Side-chain swaps in a nanobody against ornithine carbamoyltransferase

Our target is ornithine carbamoyltransferase from Variovorax: MRCKTFTLAMPLRTASPNLCAHLPLSPAESTALAALARRLRQLAQAGALPPLLRGRNIGLLRGSHDGEAPALLVQAARELGAQVATLRWHLSAASAPGEVQHTGRMLGRLYDALVCQGMSPAQVREVGLAAGIPVFDDIAADNHPSARLADALGGEAPPAGNRFFVLQALLVDGLS

We start from this nanobody, numbered sequentially rather than by an antibody scheme: EVQLVESGGGLVQAGGSLRLSCVASGITVGSSIMAWYRQPPGNERDWVATIMGEHPSYADSVKGRFTVSRDNAKNTLYLQMNSLEPEDTATYYCWDLYKGIWGQGTLVTVSS

A model of the two together, with the target as the first chain:
């Protein structure tokens, strides 16, 4: 999967951000994500899905542009056993120098992953580099490339129910 | 073909320890999401422990007594079971999320 963990490295190393948003999914990525989502749905329907994210803490950062709270995302994570904390993100380019870096480092100590909703790509990258943990960018947005996989999963569940399992697949893949 | 083969079960007295092994072929344990389940005699299969990345998790009934781990060089998943109780008596199964594959199981019997 194309999501990568942000990692702080020595000066001679390369840090790769974990950015899953706004990139087109390759056919191989779409197929793999859909297969995982169908597997999670099958196991959940059979009552056989273990709490894959038990003990994980996820910080949901809500920016000024995200509109409504992404309830489906919160539910998807919690059904996998994660704890989700919702935080408003108020920092911008006008913020004091170093404030994003300090806040990002704090988030990296508190959480195993961040989900950013309604934040600019630059802000997501900056907080992700400072935090050094997986960051999911805007995965609950209606225009996220993975949103259309819900229609492609098939089965008898409505698209909103399939979207739930696509979100779970993104979280599992990015945190594995 | 994907195959999971459990071993290390046996008879042990209460308070004792065992280490179960699950040797995998056809998948890479280090990049897989894997779990241990157990089936007590006459009962349904229960979740015991999961390892996902570097993050283990445990059922409440075994937390603090059992440790899941892996050895990537041997492509093997382990379950270290300490402070065993008669209620831990079960057939233990290794499981892979992505393929949905089970091993054949290894029997653990804990005597009082």
């Amino acid at each position: 999967m194309r999501c990568k963990t942000f990692t702080l490295a020595m000066p001679l190393r390369t840090a790769s951000p974990n950015l899953c948003a706004h990139l087109p999914l390759s056919p191989a990525e779409s197929t793999a994500l859909a297969a995982l989502a169908r597997r999670l749905r099958q196991l959940a329907q059979a009552g056989a899905l273990p709490p894959l994210l038990r003990g994980r803490n996820i910080g949901l950062l809500r920016g000024s542009h995200d509109g409504e709270a992404p309830a489906l995302l919160v539910q998807a994570a919690r059904e996998l056993g994660a704890q989700v904390a919702t935080l408003r993100w108020h920092l911008s380019a006008a913020s004091a120098p170093g404030e994003v870096q300090h806040t990002g480092r704090m988030l990296g100590r508190l959480y195993d992953a961040l989900v950013c909703q309604g934040m600019s790509p630059a802000q997501v990258r900056e907080v992700g580099l400072a935090a050094g943990i997986p960051v999911f960018d805007d995965i609950a947005a209606d225009n996220h490339p993975s949103a259309r996989l819900a229609d492609a999963l098939g089965g008898e569940a409505p698209p909103a129910g399939n979207r739930f399992f696509v979100l779970q697949a993104l979280l599992v893949d990015g945190l594995s | 073909e994907v195959q999971l083969v459990e071993s290390g079960g046996g008879l042990v007295q209460a308070g004792g320890s065992l280490r179960l092994s699950c040797v995998a072929s056809g998948i890479t344990v280090g990049s897989s999401i894997m779990a241990w389940y157990r089936q007590p005699p006459g009962n349904e299969r229960d979740w015991v422990a999961t390892i996902m990345g570097e993050h283990p998790s445990y059922a409440d009934s075994v937390k603090g007594r059992f440790t899941v781990s892996r050895d990537n060089a041997k492509n093997t998943l382990y379950l270290q079971m300490n402070s065993l109780e008669p209620e831990d008596t079960a057939t233990y199964y290794c499981w892979d999320l992505y393929k949905g594959i089970w091993g054949q199981g290894t029997l653990v019997t804990v005597s009082s």

All the structures and binding outcomes here are computational predictions, and none has been measured.

1. We begin with p.Gly53Lys/p.His55Ser, both in CDR2, and this mutant outperforms the starting nanobody in silico. Lys53 rests against the target's Ser176, which glycine only grazed. Ser55, meanwhile, gives up the histidine's hydrogen bonds to target Arg56 and the backbone of Arg54, and binder Met52, Trp95 and Tyr98 also lose contacts. The new lysine packing may help, but with so much lost, the contacts do not readily explain the gain. Both swaps go into our working design.

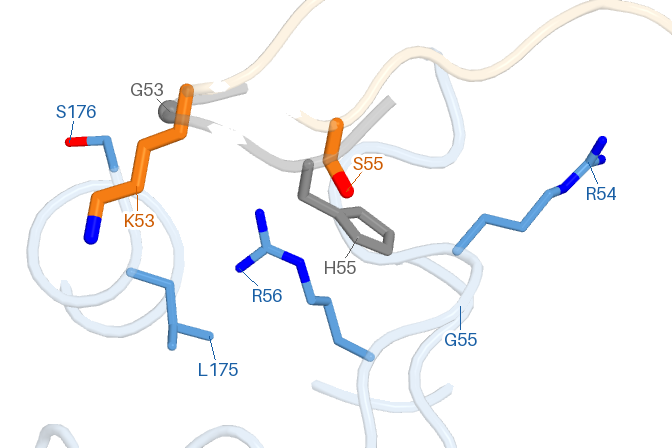
Here are p.Gly53Lys/p.His55Ser with target Arg54, Gly55, Arg56, Leu175 and Ser176, old side chains in gray, new ones in orange and target residues in blue. These views use one predicted model apiece and draw its polar contacts as dashes; the discussion ignores those that don't recur across predictions.

2. With p.Thr50Leu/p.Lys99Ile, the modelled interface improves greatly. In CDR2, threonine hardly reached the target's loop residues Pro50 and Leu52, whereas leucine packs against both. In CDR3, residue 99 keeps its backbone hydrogen bond to target Arg39. Covering a nonpolar patch could help, and so could removing a positive charge near an arginine, but we cannot separate the two. We carry both forward.

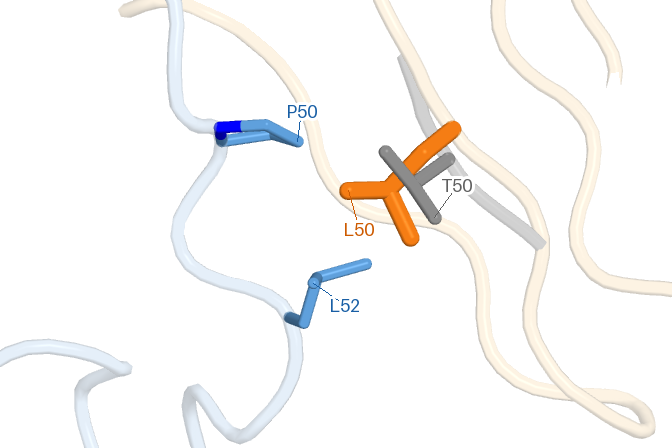
The swap p.Thr50Leu is shown beside target Pro50 and Leu52.

3. Next comes p.Ser57Val in CDR2, which performs about as well in silico as the working design. Valine lies against target Arg54, which serine only brushed, and binder Leu97 gains a backbone hydrogen bond to target Arg39. Notice that added contacts need not add up to a better prediction. We keep Ser57.

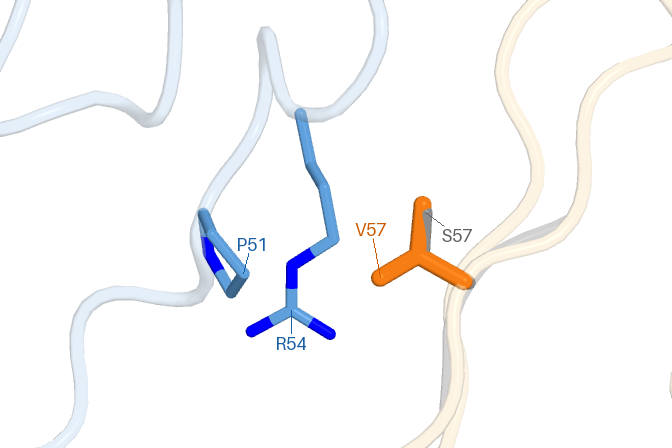
This view shows p.Ser57Val with target Pro51 and Arg54.

4. The CDR3 mutant p.Leu97Ile/p.Ile99Tyr underperforms the working design in silico. Ile97 retains the contact with Leu36 on a target helix, reaches target Leu52 and makes a backbone hydrogen bond to target Arg39. Tyr99, however, loses its own position's backbone bond to that arginine and only skims it and target Ala9. The bulky ring may be the poorer fit, though either swap could be responsible. Neither is kept.

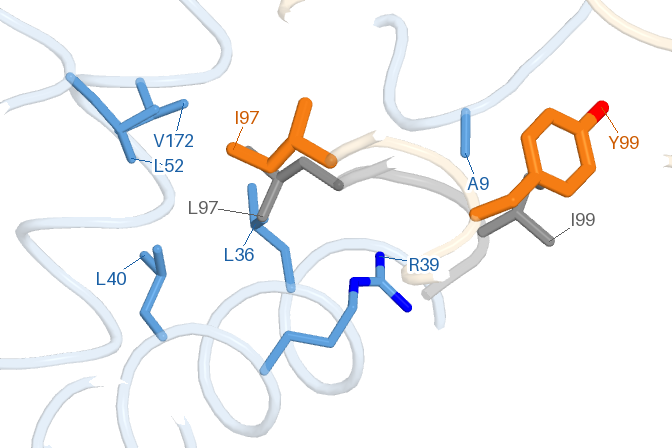
Target Ala9, Leu36, Arg39, Leu40, Leu52 and Val172 are drawn around p.Leu97Ile/p.Ile99Tyr.

5. When we look at p.Lys53Gly/p.Ile99Tyr, the modelled interface deteriorates. Without a side chain, binder residue 53 no longer leans on target Ser176. Tyr99 trades the backbone hydrogen bond to target Arg39 for packing against target Leu8. Either loss might account for the result, and the working design stands.

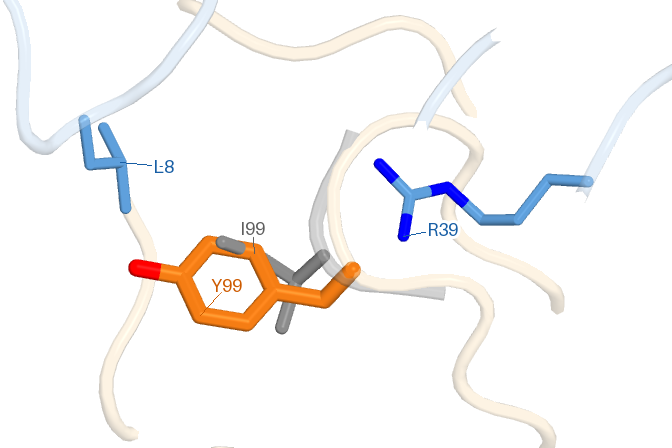
Here p.Ile99Tyr appears with target Leu8 and Arg39.

6. The single CDR3 swap p.Leu97Glu underperforms by a wide margin in silico. Leucine sat against target Leu36, while glutamate makes only glancing contact with Leu36 and Arg39. The nanobody shifts: its Trp95 now meets target Arg39, but Met52 leaves target Leu175, and Tyr98 loses its hydrogen bonds to target Arg39 and Asp173. A carboxylate is costly to strip of water, so the likely explanation is that this leucine-rich surface accommodates it poorly, even with an arginine nearby. Leu97 stays.

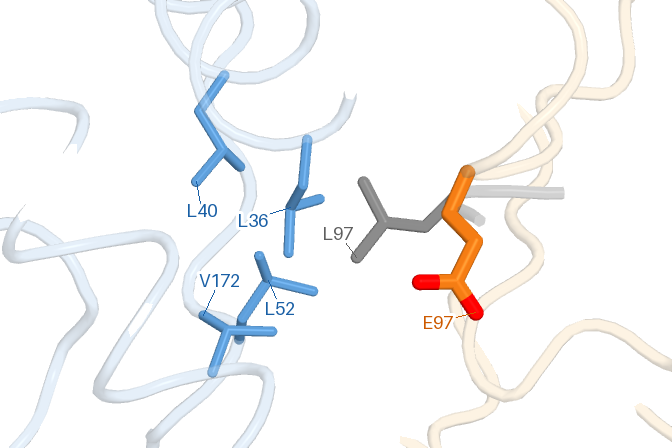
We see p.Leu97Glu among target Leu36, Leu40, Leu52 and Val172.

7. For p.Ile33His/p.Ile99Lys, the modelled interface deteriorates sharply. In CDR1, histidine contacts target Ser176 as isoleucine did, while Lys99 loses the backbone hydrogen bond to target Arg39. Binder Met52 also exchanges target Leu175 for Leu52. A polar ring may suit position 33 poorly, or the lysine may be repelled by the arginine, but this pair cannot tell us which. We drop both.

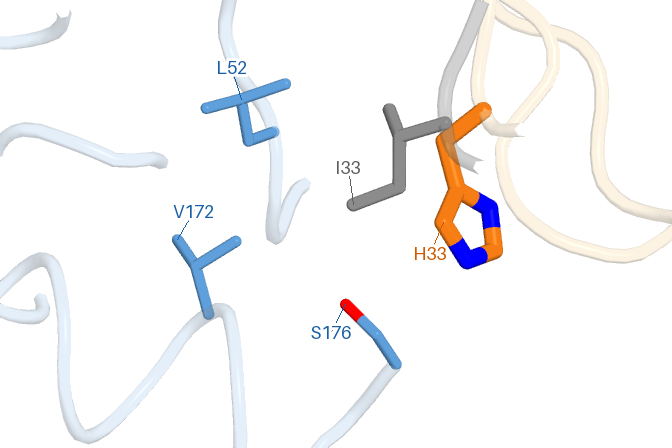
The swap p.Ile33His is drawn with target Leu52, Val172 and Ser176.

8. Now take p.Ser55Ala/p.Leu97Ile, which underperforms the working design in silico. Alanine loses the serine's faint contact with target Arg56. Ile97 again keeps target Leu36 and adds Leu52 and the backbone bond to Arg39, so the contacts offer no clear reason for the decline. Both mutants carrying Ile97 have fallen behind, which hints that leucine's shape is preferred, although each had a second swap. We retain Ser55 and Leu97.

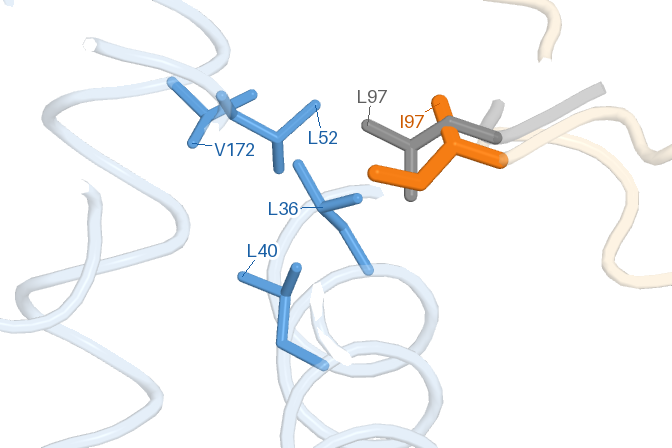
This close-up places p.Leu97Ile beside target Leu36, Leu40, Leu52 and Val172.

9. The swap p.Ile99Gly leaves the modelled interface about level with the working design. The backbone hydrogen bond to target Arg39 fades to a light touch, and the side chain is gone altogether. Apparently neither is essential. This suggests that any benefit at position 99 in mutant 2 came from removing lysine more than from adding isoleucine. Ile99 remains.

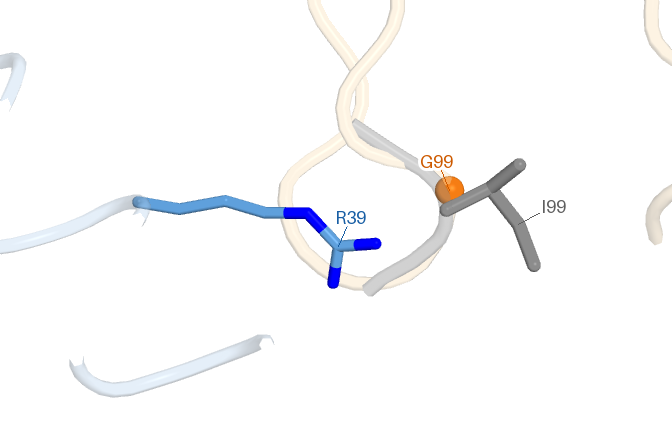
Target Arg39 is shown next to p.Ile99Gly.

10. In CDR2, p.Leu50Ser/p.Ser55Gln makes the modelled interface deteriorate. Small, polar Ser50 scarcely reaches target Pro50 and Leu52, where leucine had packed. Gln55 recovers hydrogen bonds to target Arg56 and the Arg54 backbone, like those of the original histidine. A reasonable inference is that these bonds do not repay the lost nonpolar contact, though neither swap is tested alone. Both are set aside.

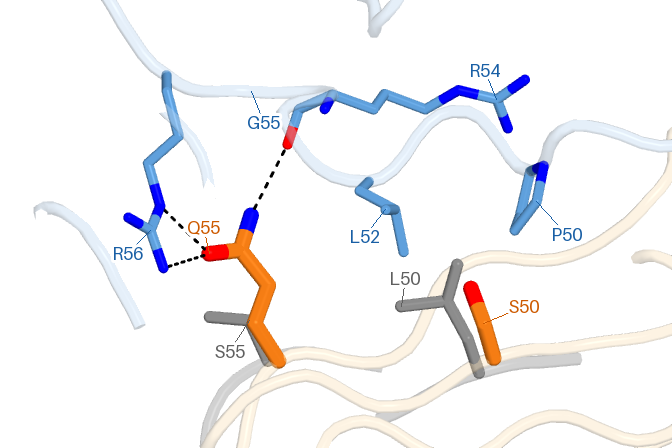
Here are p.Leu50Ser/p.Ser55Gln with target Pro50, Leu52, Arg54, Gly55 and Arg56.

11. The CDR3 pair p.Trp95Tyr/p.Leu97Glu underperforms heavily in silico. In the working design, Trp95 and Leu97 lie against the target's helical Leu43 and Leu36, respectively. The mutant cannot be placed reliably on the target, so we have no new contacts to interpret. Glu97 was already very damaging alone, which leaves the effect of Tyr95 unknown. We keep neither.

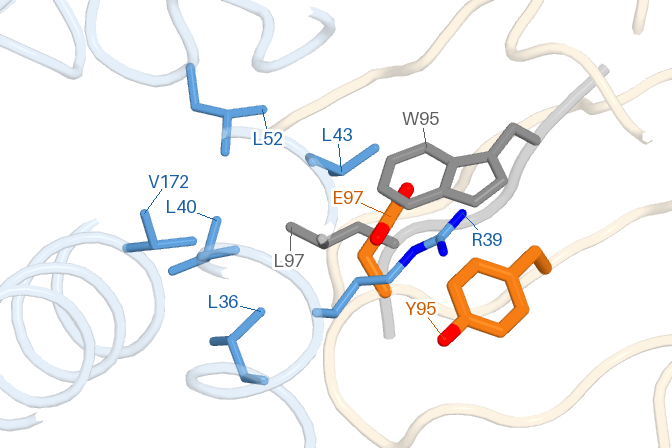
The pair p.Trp95Tyr/p.Leu97Glu is shown with target Leu36, Arg39, Leu40, Leu43, Leu52 and Val172.

12. With p.Ile99Thr, performance in silico is essentially unchanged. Threonine preserves the backbone hydrogen bond to target Arg39, and binder Leu97 gains one to the same residue. Like glycine, this smaller side chain suggests that position 99 has little need for hydrophobic bulk. The working design keeps its isoleucine.

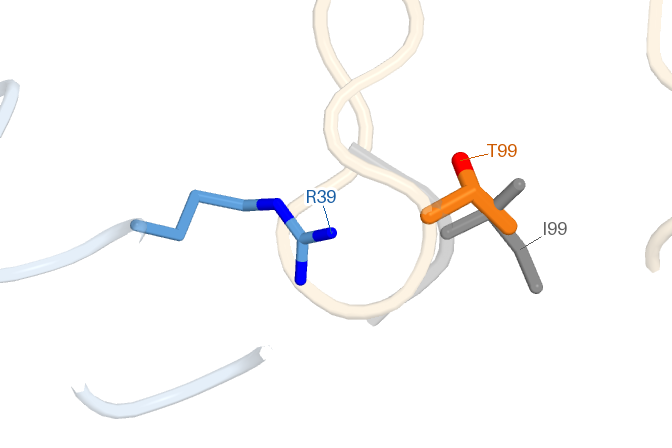
This view pairs p.Ile99Thr with target Arg39.

13. The CDR2 swap p.Leu50Val outperforms the working design in silico. Valine still sits against target Pro50 but no longer packs against Leu52. The gain belongs to this swap alone, although a lost contact does not explain it. Perhaps a compact nonpolar group fits the loop more comfortably than leucine, while avoiding the polar hydroxyl of threonine or serine. Val50 joins the working design.

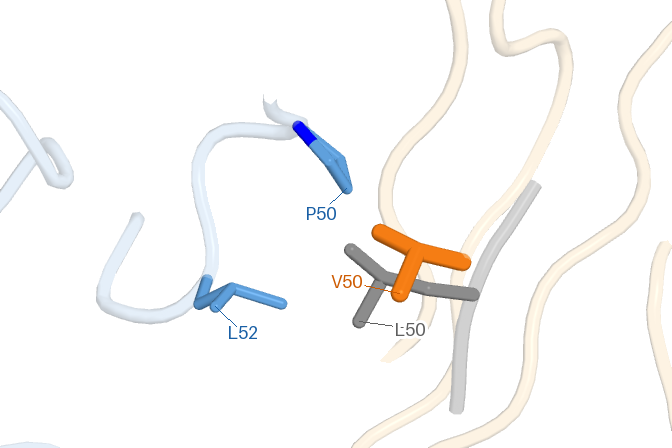
We see p.Leu50Val alongside target Pro50 and Leu52.

14. Under p.Val50Leu/p.Ile99Tyr, the modelled interface deteriorates. Leu50 spreads from target Pro50 onto Pro51 and Leu52. Ile99, which in this working design only brushes target Ala9 and Arg39, gives way to a tyrosine that contacts target Leu8 and hydrogen-bonds to the backbone of Thr7. Undoing the valine could explain the decline by itself, and the tyrosine's new contacts do not rescue it. Neither swap is adopted.

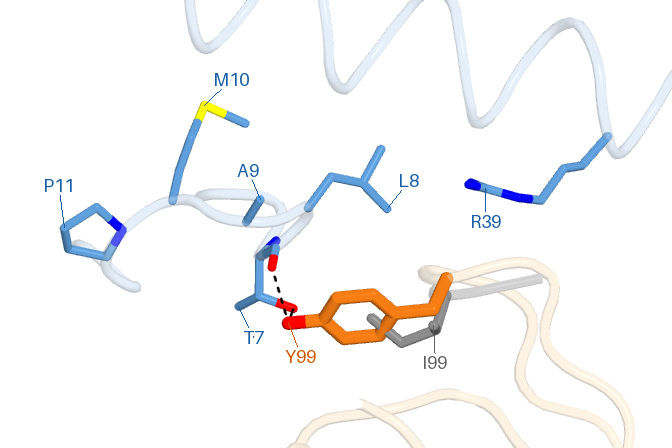
Here p.Ile99Tyr is drawn with target Thr7, Leu8, Ala9, Met10, Pro11 and Arg39.

15. The CDR2 mutant p.Val50Leu/p.Lys53Gly underperforms in silico. Leucine adds target Leu52 to the contact with Pro50. Glycine removes a positive charge close to target Arg56, but also the packing against Ser176. Any relief of repulsion seems too small to offset the other changes, and with leucine back we cannot isolate the lysine's worth. Val50 and Lys53 stay.

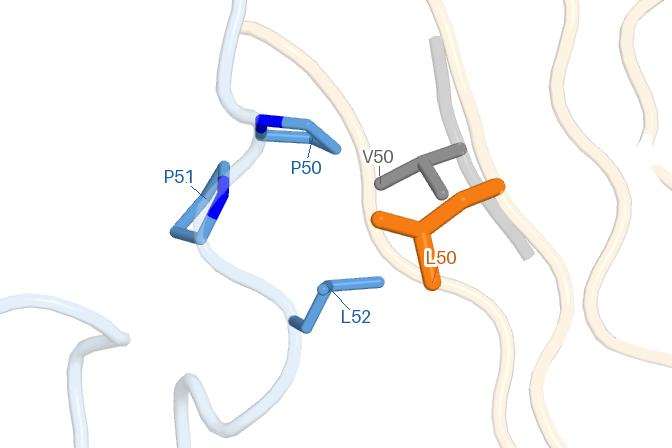
The swap p.Val50Leu appears beside target Pro50, Pro51 and Leu52.

Our best design overall is mutant 13, which carries p.Thr50Val/p.Gly53Lys/p.His55Ser/p.Lys99Ile. It far outperforms the starting nanobody in silico, and its interface is predicted with confidence.

Here is its sequence: EVQLVESGGGLVQAGGSLRLSCVASGITVGSSIMAWYRQPPGNERDWVAVIMKESPSYADSVKGRFTVSRDNAKNTLYLQMNSLEPEDTATYYCWDLYIGIWGQGTLVTVSS

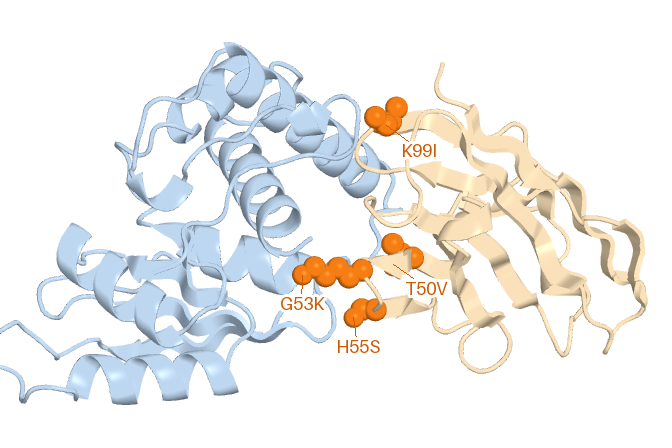
The whole final complex has the target in pale blue and the nanobody in pale orange, with orange spheres for the side chains that differ from the start.

So what does this target want from a binder? The predictions favor well-fitted nonpolar side chains in two places. Against the target's loop at Pro50, binder position 50 does best with valine among the residues tried, with framework Trp47 and Tyr37 engaging the same loop. Against the target's helical Leu36 and Leu43, the favored design keeps Leu97 and Trp95. Binder Ile33, Met52 and Lys53 gather around target Ser176, while Tyr58 hydrogen-bonds to target Arg54, and Tyr98 to target Arg39, Asp173 and Ser176, though their separate contributions are untested. Position 99 accepts isoleucine, threonine or glycine.

The clearest thing to avoid is glutamate at binder position 97. From paired swaps only, the predictions also caution against His33, Ser50, Gly53, Ile97, and lysine or tyrosine at 99. Extra hydrogen bonds from position 55 appear dispensable, and for predicted binding at this site, a side chain's fit and polarity seem to matter more than how many residues it touches.